Fitting a nanobody to a BRCT domain

A surface built from loops, strands and helices poses a mixed chemical problem: a binder must cover nonpolar side chains while compensating the polar groups that it strips of water. Here that surface belonged to a BRCT domain-containing protein from Lactobacillales, and the binder was a nanobody. All structures and binding outcomes below were predicted by computation, and none came from an assay.

Target sequence: MKNEYVVFTGTLLSMTRQQAKALVYSLGGICQSTVTQKTTLLVSGISTIDLLTNDSCSEKRKEVENLIAKGYLISIINEKEFLNLANLKLNKLVNNSY

Starting nanobody: DVQLVESGGGLVQPGGSLRLSCAASGFTFSTYIMGWFRQAPGKEREFIGAISDGGGLRYYAISERGRFTISRDNSKNTLYLQMNSLRPEDTAVYYCAAGRSTGQRRFAAEEIDYWGQGTLVTVSS

Modelled complex:
């Protein structure tokens, strides 16, 4: 995940937020607590309760959508897509470790 | 010379599916961010989506509802757009685009290095 600036929102089923952040850092990415113009990736997990997470998830999503409308390339992905991206990067490391 | 040649356009019924292809030549395809734009009659060219040079990340305009999937095959120098659940408002000329924006990671029309000539998609009964 070199040059990826990652923002998480919602809940991941496969791992904790701490584990997800550690995975991003291990693959060369940077985690952010807020959306900025440097953000490249919004990882959207499940809302545990719509009423409780709507405002927080809604604000990060809205900020990303505003930046996308201005032409910034930001990917909004779910947990499965995040895991697939991590898997691709791990496969590159395996191929380079020979 | 650089060429981007779109194909796969045509007439399709509402609710139907269509796969567009863009064959690229004359540049190092695998180092470019590739994307799709469309232009309906009387409207400005609209960003649909883009895909990173390695194909690991896909970017979509907010107006897309998950009906479109962008992909690429760097071994064939080809960009794809899978369109499902097509509607009459999807009727447009679809353009392949290539850009090497590495700074702010923008894929705006004024920053595109190469454009295709377009392929017409018509969604009608």
């Amino acid at each position: 995940m070199k040059n990826e600036y990652v923002v998480f929102t919602g809940t991941l089923l496969s791992m904790t937020r701490q584990q997800a952040k550690a995975l991003v850092y291990s693959l060369g990415g940077i985690c952010q607590s807020t959306v900025t113009q440097k953000t490249t990736l919004l990882v959207s997990g499940i809302s545990t309760i719509d009423l409780l997470t709507n405002d927080s998830c809604s604000e990060k999503r809205k900020e990303v959508e505003n930046l996308i409308a201005k032409g910034y390339l930001i990917s909004i992905i779910n947990e499965k897509e995040f895991l697939n991206l991590a898997n691709l990067k791990l496969n590159k490391l395996v191929n380079n470790s020979y | 010379d650089v060429q981007l040649v779109e194909s796969g356009g045509g007439l399709v019924q509402p609710g139907g599916s269509l796969r567009l292809s863009c064959a690229a030549s004359g540049f190092t395809f695998s180092t470019y961010i590739m994307g799709w734009f469309r232009q309906a009659p009387g409207k400005e060219r609209e960003f649909i989506g883009a895909i990173s040079d390695g194909g690991g990340l896909r970017y979509y305009a907010i107006s897309e509802r998950g009906r479109f999937t962008i992909s690429r095959d760097n071994s064939k120098n080809t960009l794809y757009l899978q369109m499902n659940s097509l509607r009459p408002e999807d009727t447009a000329v679809y353009y392949c685009a290539a850009g090497r924006s590495t700074g702010q990671r923008r894929f705006a029309a004024e920053e595109i290095d190469y454009w295709g000539q377009g392929t017409l998609v018509t969604v009608s009964s």

Numbering runs sequentially along each chain, without an antibody scheme. Each mutant was made from the parent, the best design up to that point, and replaced it only if predicted binding improved.

Gly56 to Asp, in the binder's CDR2 loop, seemed highly favorable to predicted binding. Glycine had only grazed target Leu85, whereas aspartate formed salt bridges with target Lys89 and Lys92. These lysines lay about a helical turn apart, and a negative charge shared between them probably explained the gain. This mutant became the parent.

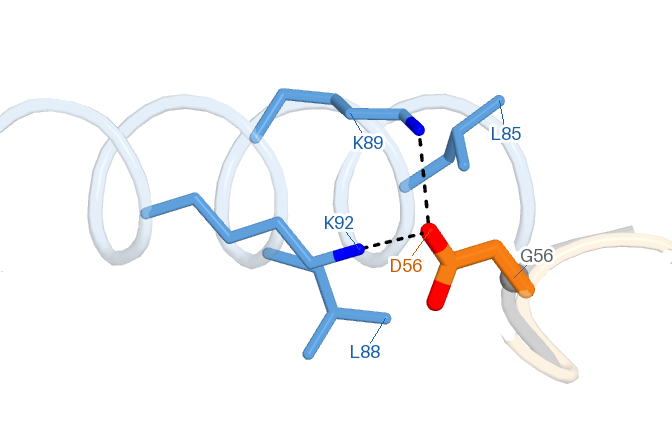
Gly56 to Asp, old in gray and new in orange, with target Leu85, Leu88, Lys89 and Lys92 in blue. Each close-up shows one of several predicted models, with close polar atoms joined by dashes; the text follows the consensus of the predictions, so the two can differ.

Ile112 to Val, in CDR3, weakened predicted binding. Neither residue made lasting contact with the target. Elsewhere, binder Arg105 gained a hydrogen bond to the backbone of target Thr39, and binder Leu57 lost its packing against target Leu85, so the cost may have been indirect.

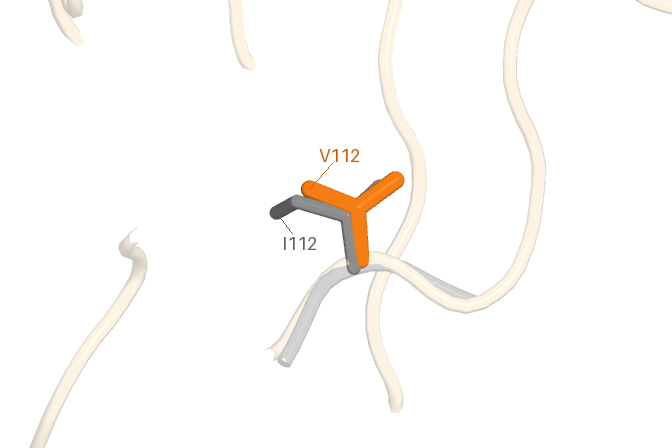
Ile112 to Val, with no target residue close enough to draw.

For Gly54 to Asp with Ile112 to Val, predicted binding was higher. Asp54, in CDR2, formed salt bridges with target Lys89 and Lys92 where glycine had made no stable contact, while Val112 stayed off the interface. Since valine alone had hurt, the second carboxylate probably supplied the gain. Both substitutions were carried forward.

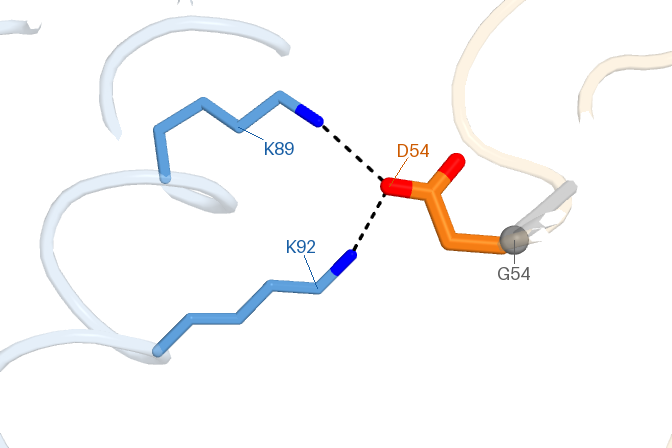
Gly54 to Asp, with target Lys89 and Lys92.

Tyr59 to Val, in CDR2, was a large predicted impairment. Valine kept tyrosine's contacts with target Leu73, Ile74 and Ser75 and added Ile68. However, packing was lost between binder Asp56 and target Lys89, and between binder Ile62 and target Ile68. A short, branched side chain may have seated the binder less well than the flat ring.

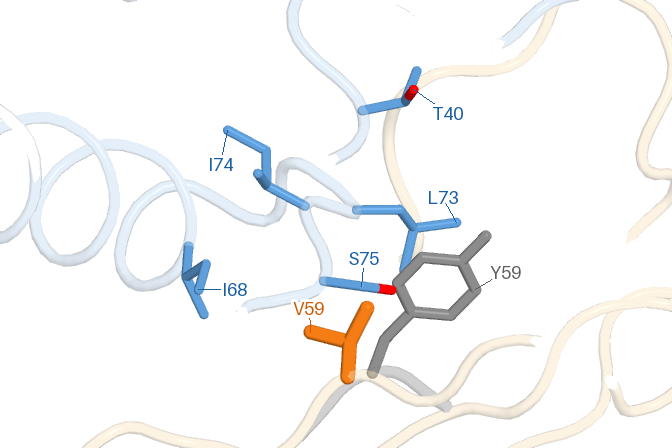
Tyr59 to Val, with target Ile68, Leu73, Ile74 and Ser75.

The computed verdict on Ile33 to Leu in CDR1, with Ala108 to Pro in CDR3, was improved binding. Leucine rested on target Leu73 as isoleucine had, and proline gave up alanine's faint contact with target Gly71. Binder Arg105 gained a hydrogen bond to the backbone of target Leu73, while binder Phe107 lost its backbone bond to target Gly71. Neither substitution could be credited alone, and both entered the parent.

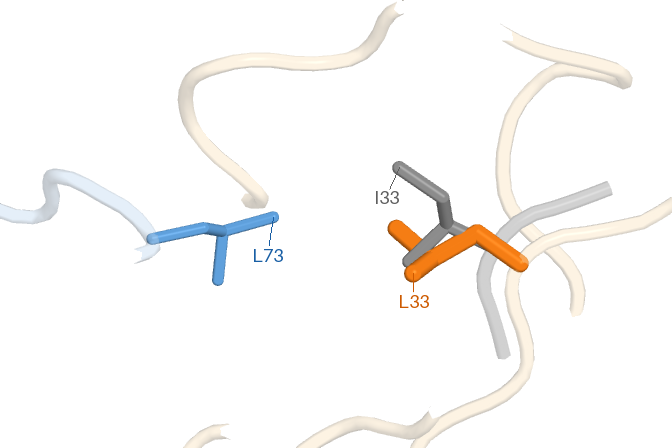
Ile33 to Leu, with target Leu73.

Leu57 to Gln, in CDR2, greatly impaired predicted binding. Leucine had lain against target Glu4 and Leu85; glutamine hydrogen-bonded to Glu4 but left Leu85. Binder Arg105 also traded three hydrogen bonds to the target backbone for packing against target Tyr5 and Lys38. The polar amide may have disturbed the interface well beyond its own position.

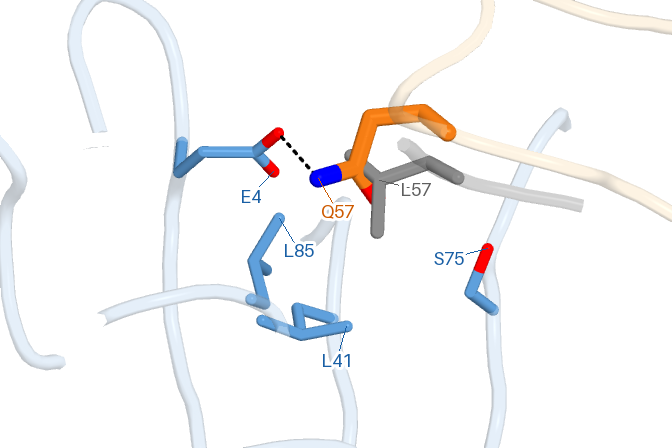
Leu57 to Gln, with target Glu4, Leu41, Ser75 and Leu85.

Gln104 to Ile, in CDR3, seemed inconsequential for predicted binding. Both side chains merely brushed target Leu73, so the added hydrophobicity probably had little surface to act on.

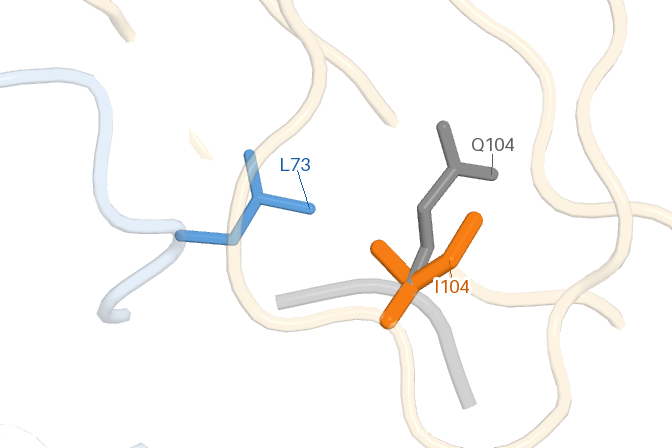
Gln104 to Ile, with target Leu73.

Arg105 to Phe with Arg106 to Trp, both in CDR3, sharply weakened predicted binding. Phe105 kept the main-chain pairing with target Leu73 and leaned on target Tyr5 and Thr40, but lost arginine's side-chain hydrogen bonds to the backbone of target Gln37, Thr39 and Leu73. Trp106 retained target Tyr72 but lost Gly71 and the bond to the Lys70 backbone. Aromatic packing apparently could not replace these polar contacts.

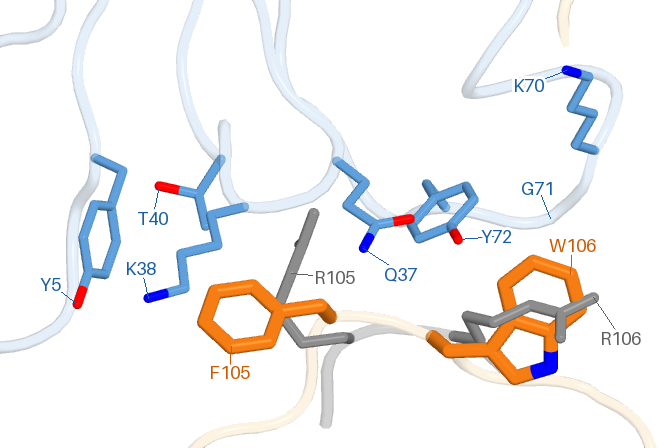
Arg105 to Phe and Arg106 to Trp, with target Tyr5, Gln37, Thr40, Lys70 and Tyr72.

For Asp56 to Trp with Arg105 to Ser, predicted binding was far lower. Tryptophan covered target Asn84, Leu85 and Leu88 but made no salt bridges, and serine kept only the main-chain bond to target Leu73. Binder Leu57 also shifted from target Glu4 and Leu85 to Ser75. Either substitution could have caused much of the loss.

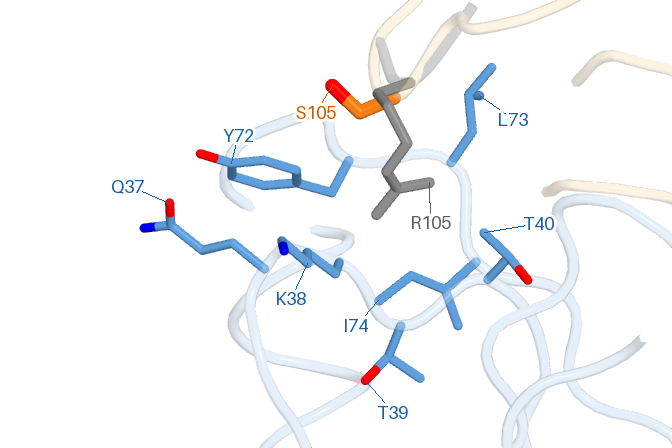
Arg105 to Ser, with target Gln37, Thr39 and Leu73.

Asp56 to Ile with Tyr59 to Phe was a large predicted setback. Both new residues kept their predecessors' packing partners, though binder Leu57 lost target Glu4. The missing salt bridges at position 56 offered a plausible cause, but removing the tyrosine hydroxyl could also have mattered.

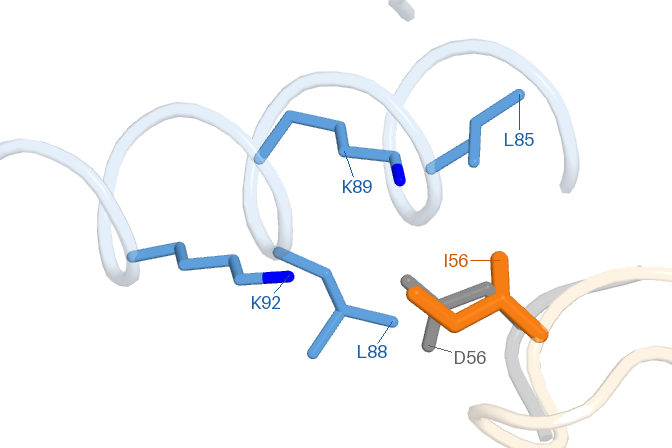
Asp56 to Ile, with target Leu85, Leu88, Lys89 and Lys92.

The computed verdict on Arg58 to Tyr in CDR2, with Gln104 to Val, was worsened binding. The backbone hydrogen bond from position 58 to target Ser75 survived, and position 104 still only skimmed target Leu73. The contacts did not explain this result.

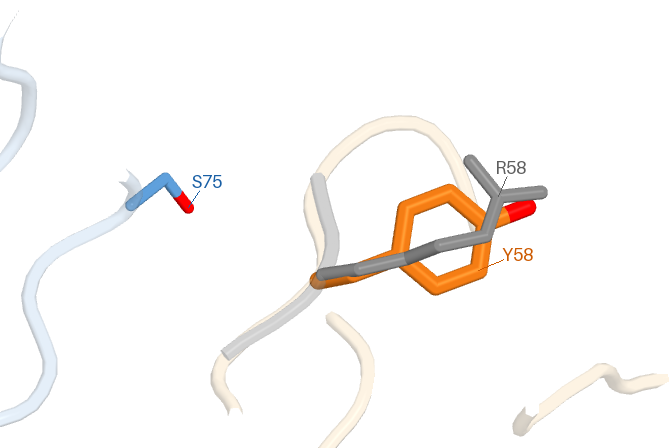
Arg58 to Tyr, with target Ser75.

Leu57 to Val with Arg106 to Gln hardly moved predicted binding. Valine only lightly touched target Glu4, Leu41, Ser75 and Leu85, while glutamine reproduced arginine's bond to the target Lys70 backbone and its packing against Gly71 and Tyr72. Unless the effects cancelled, neither close packing at 57 nor positive charge at 106 was essential. The parent was retained.

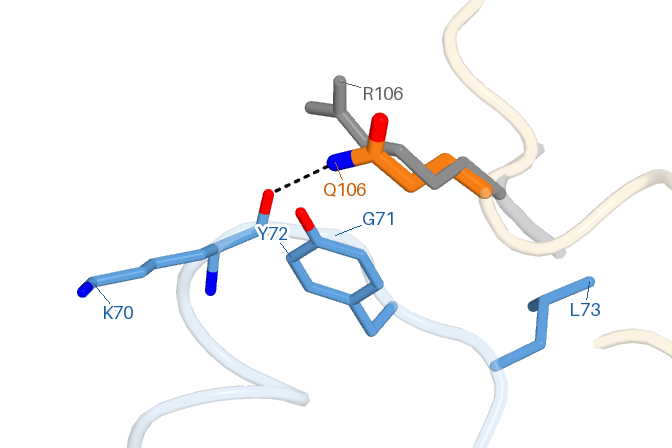
Arg106 to Gln, with target Lys70, Gly71 and Tyr72.

Tyr59 to Ala seemed unfavorable to predicted binding. The methyl group still reached target Leu73 but not Ile74 or Ser75, suggesting a cost from lost packing. Yet alanine did less harm than valine had, so size alone did not set the order.

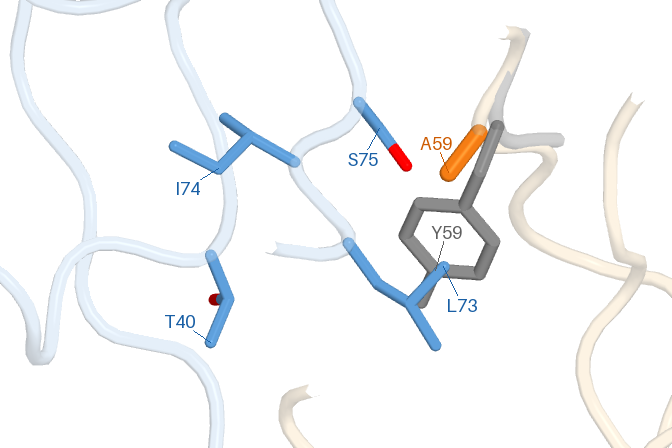
Tyr59 to Ala, with target Leu73, Ile74 and Ser75.

Arg105 to Asn was a predicted wash. Asparagine kept the hydrogen bonds to the backbone of target Gln37 and Thr39 and the main-chain pairing with Leu73. It lost the additional bond to Leu73 but packed against target Thr40. A neutral hydrogen-bond donor thus appeared sufficient, although the parent kept arginine.

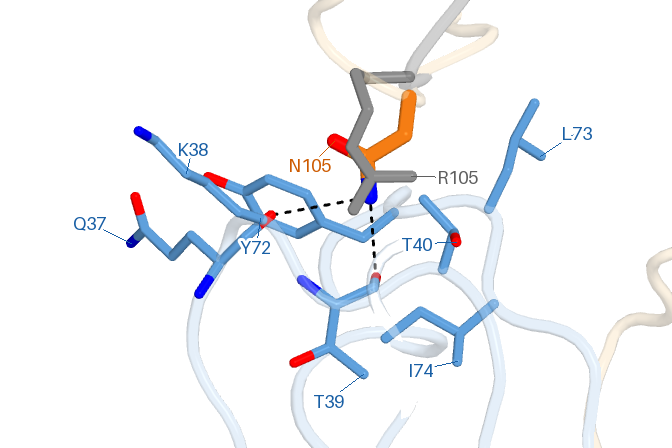
Arg105 to Asn, with target Gln37, Thr39, Thr40 and Leu73.

For Asp54 to Ala with Arg105 to Phe, predicted binding was much lower. Alanine lost both salt bridges, and nearby binder Asp56 lost its bridge to target Lys92 and its packing against Leu88 and Lys89. Phenylalanine lay against target Lys38 and Tyr72 with no side-chain hydrogen bonds. Two polar networks suffered together, so the cost could not be apportioned.

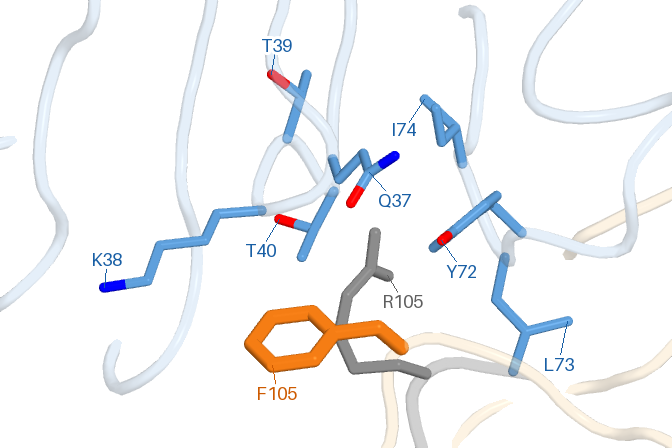
Arg105 to Phe, with target Gln37, Lys38, Thr39 and Tyr72.

The computed verdict on Ala50 to Ile with Asp56 to Leu, both in CDR2, was greatly worsened binding. Isoleucine made fuller contact with target Leu73 than alanine had. Leucine kept target Leu85 and Leu88 but lost both lysines, and binder Leu57 lost target Glu4. Extra nonpolar contact apparently failed to repay the missing charge.

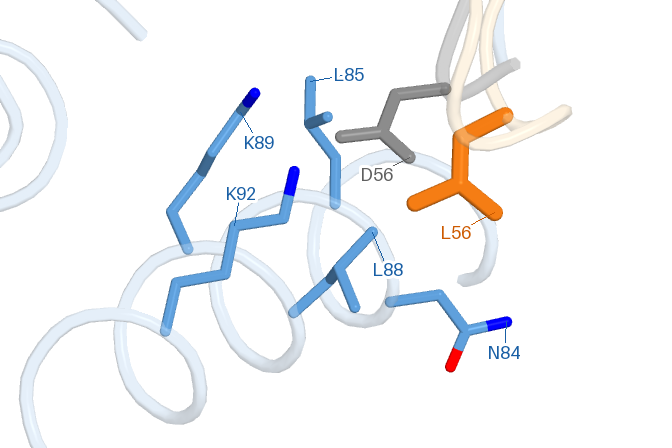
Asp56 to Leu, with target Leu85, Leu88, Lys89 and Lys92.

Gln104 to Leu left predicted binding about where it was. Like glutamine and isoleucine, leucine made only glancing contact with target Leu73, consistent with a position on the rim of the interface.

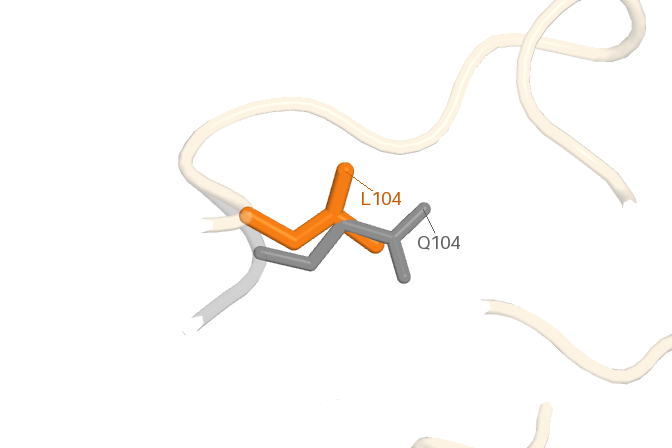
Gln104 to Leu, with no target residue close enough to draw.

Leu33 to Ala with Arg106 to Gln severely impaired predicted binding. Alanine no longer reached target Leu73. Glutamine kept target Gly71 and Tyr72 but this time lacked the bond to the Lys70 backbone. Its earlier tolerance cast suspicion on the shortened residue 33, though neither substitution was tested alone.

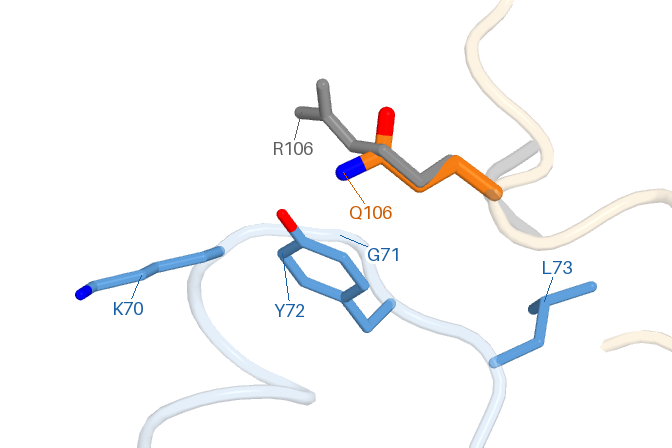
Arg106 to Gln, with target Lys70, Gly71, Tyr72 and Leu73.

Tyr59 to His seemed strongly unfavorable to predicted binding. Histidine stayed on target Leu73 and hydrogen-bonded to Ser75, but no longer packed against Ile74 or Ser75. The smaller, more polar ring probably covered this stretch poorly.

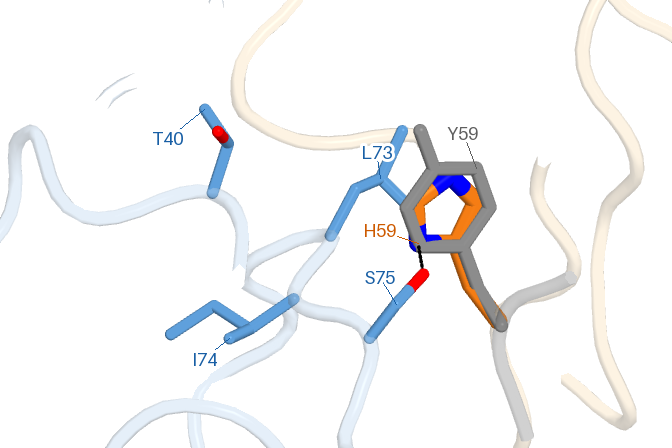
Tyr59 to His, with target Leu73, Ile74 and Ser75.

The best design overall carried Ile33 to Leu, Gly54 to Asp, Gly56 to Asp, Ala108 to Pro and Ile112 to Val. Its predicted binding ranked far above that of the start, and its interface was modelled with confidence.

Final nanobody: DVQLVESGGGLVQPGGSLRLSCAASGFTFSTYLMGWFRQAPGKEREFIGAISDDGDLRYYAISERGRFTISRDNSKNTLYLQMNSLRPEDTAVYYCAAGRSTGQRRFPAEEVDYWGQGTLVTVSS

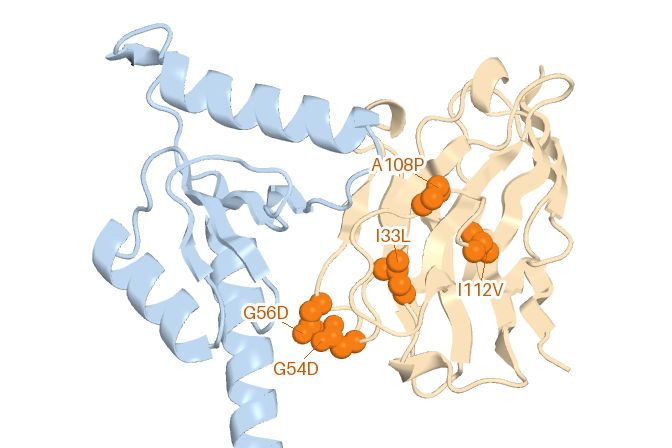
The final complex, with the target in pale blue, the binder in pale orange and the substituted side chains as orange spheres.

The predictions favored, first, negative charge in CDR2. Aspartates at binder positions 54 and 56 both paired with target Lys89 and Lys92, and every double mutant that replaced either with a nonpolar residue fared far worse.

They also favored nonpolar cover for target Leu73, supplied by binder Leu33, Tyr59, Phe107 and framework Phe47, with framework Ile62 resting on target Glu65 and Ile68. Tyrosine at 59 extended that cover over target Ile74 and Ser75 and outperformed valine, alanine and histidine. Position 57 appeared to suit an aliphatic side chain better than a polar amide.

Finally, they favored hydrogen-bond donors at binder positions 105 and 106, facing the target's loop backbone. Arginine served at both, asparagine was tolerated at 105, and glutamine at 106 was tolerated in one of two pairings. Added hydrophobicity at 104 bought nothing. The changes to avoid, by these predictions, were those that thinned the cover on target Leu73 or traded salt bridges and hydrogen bonds for nonpolar bulk.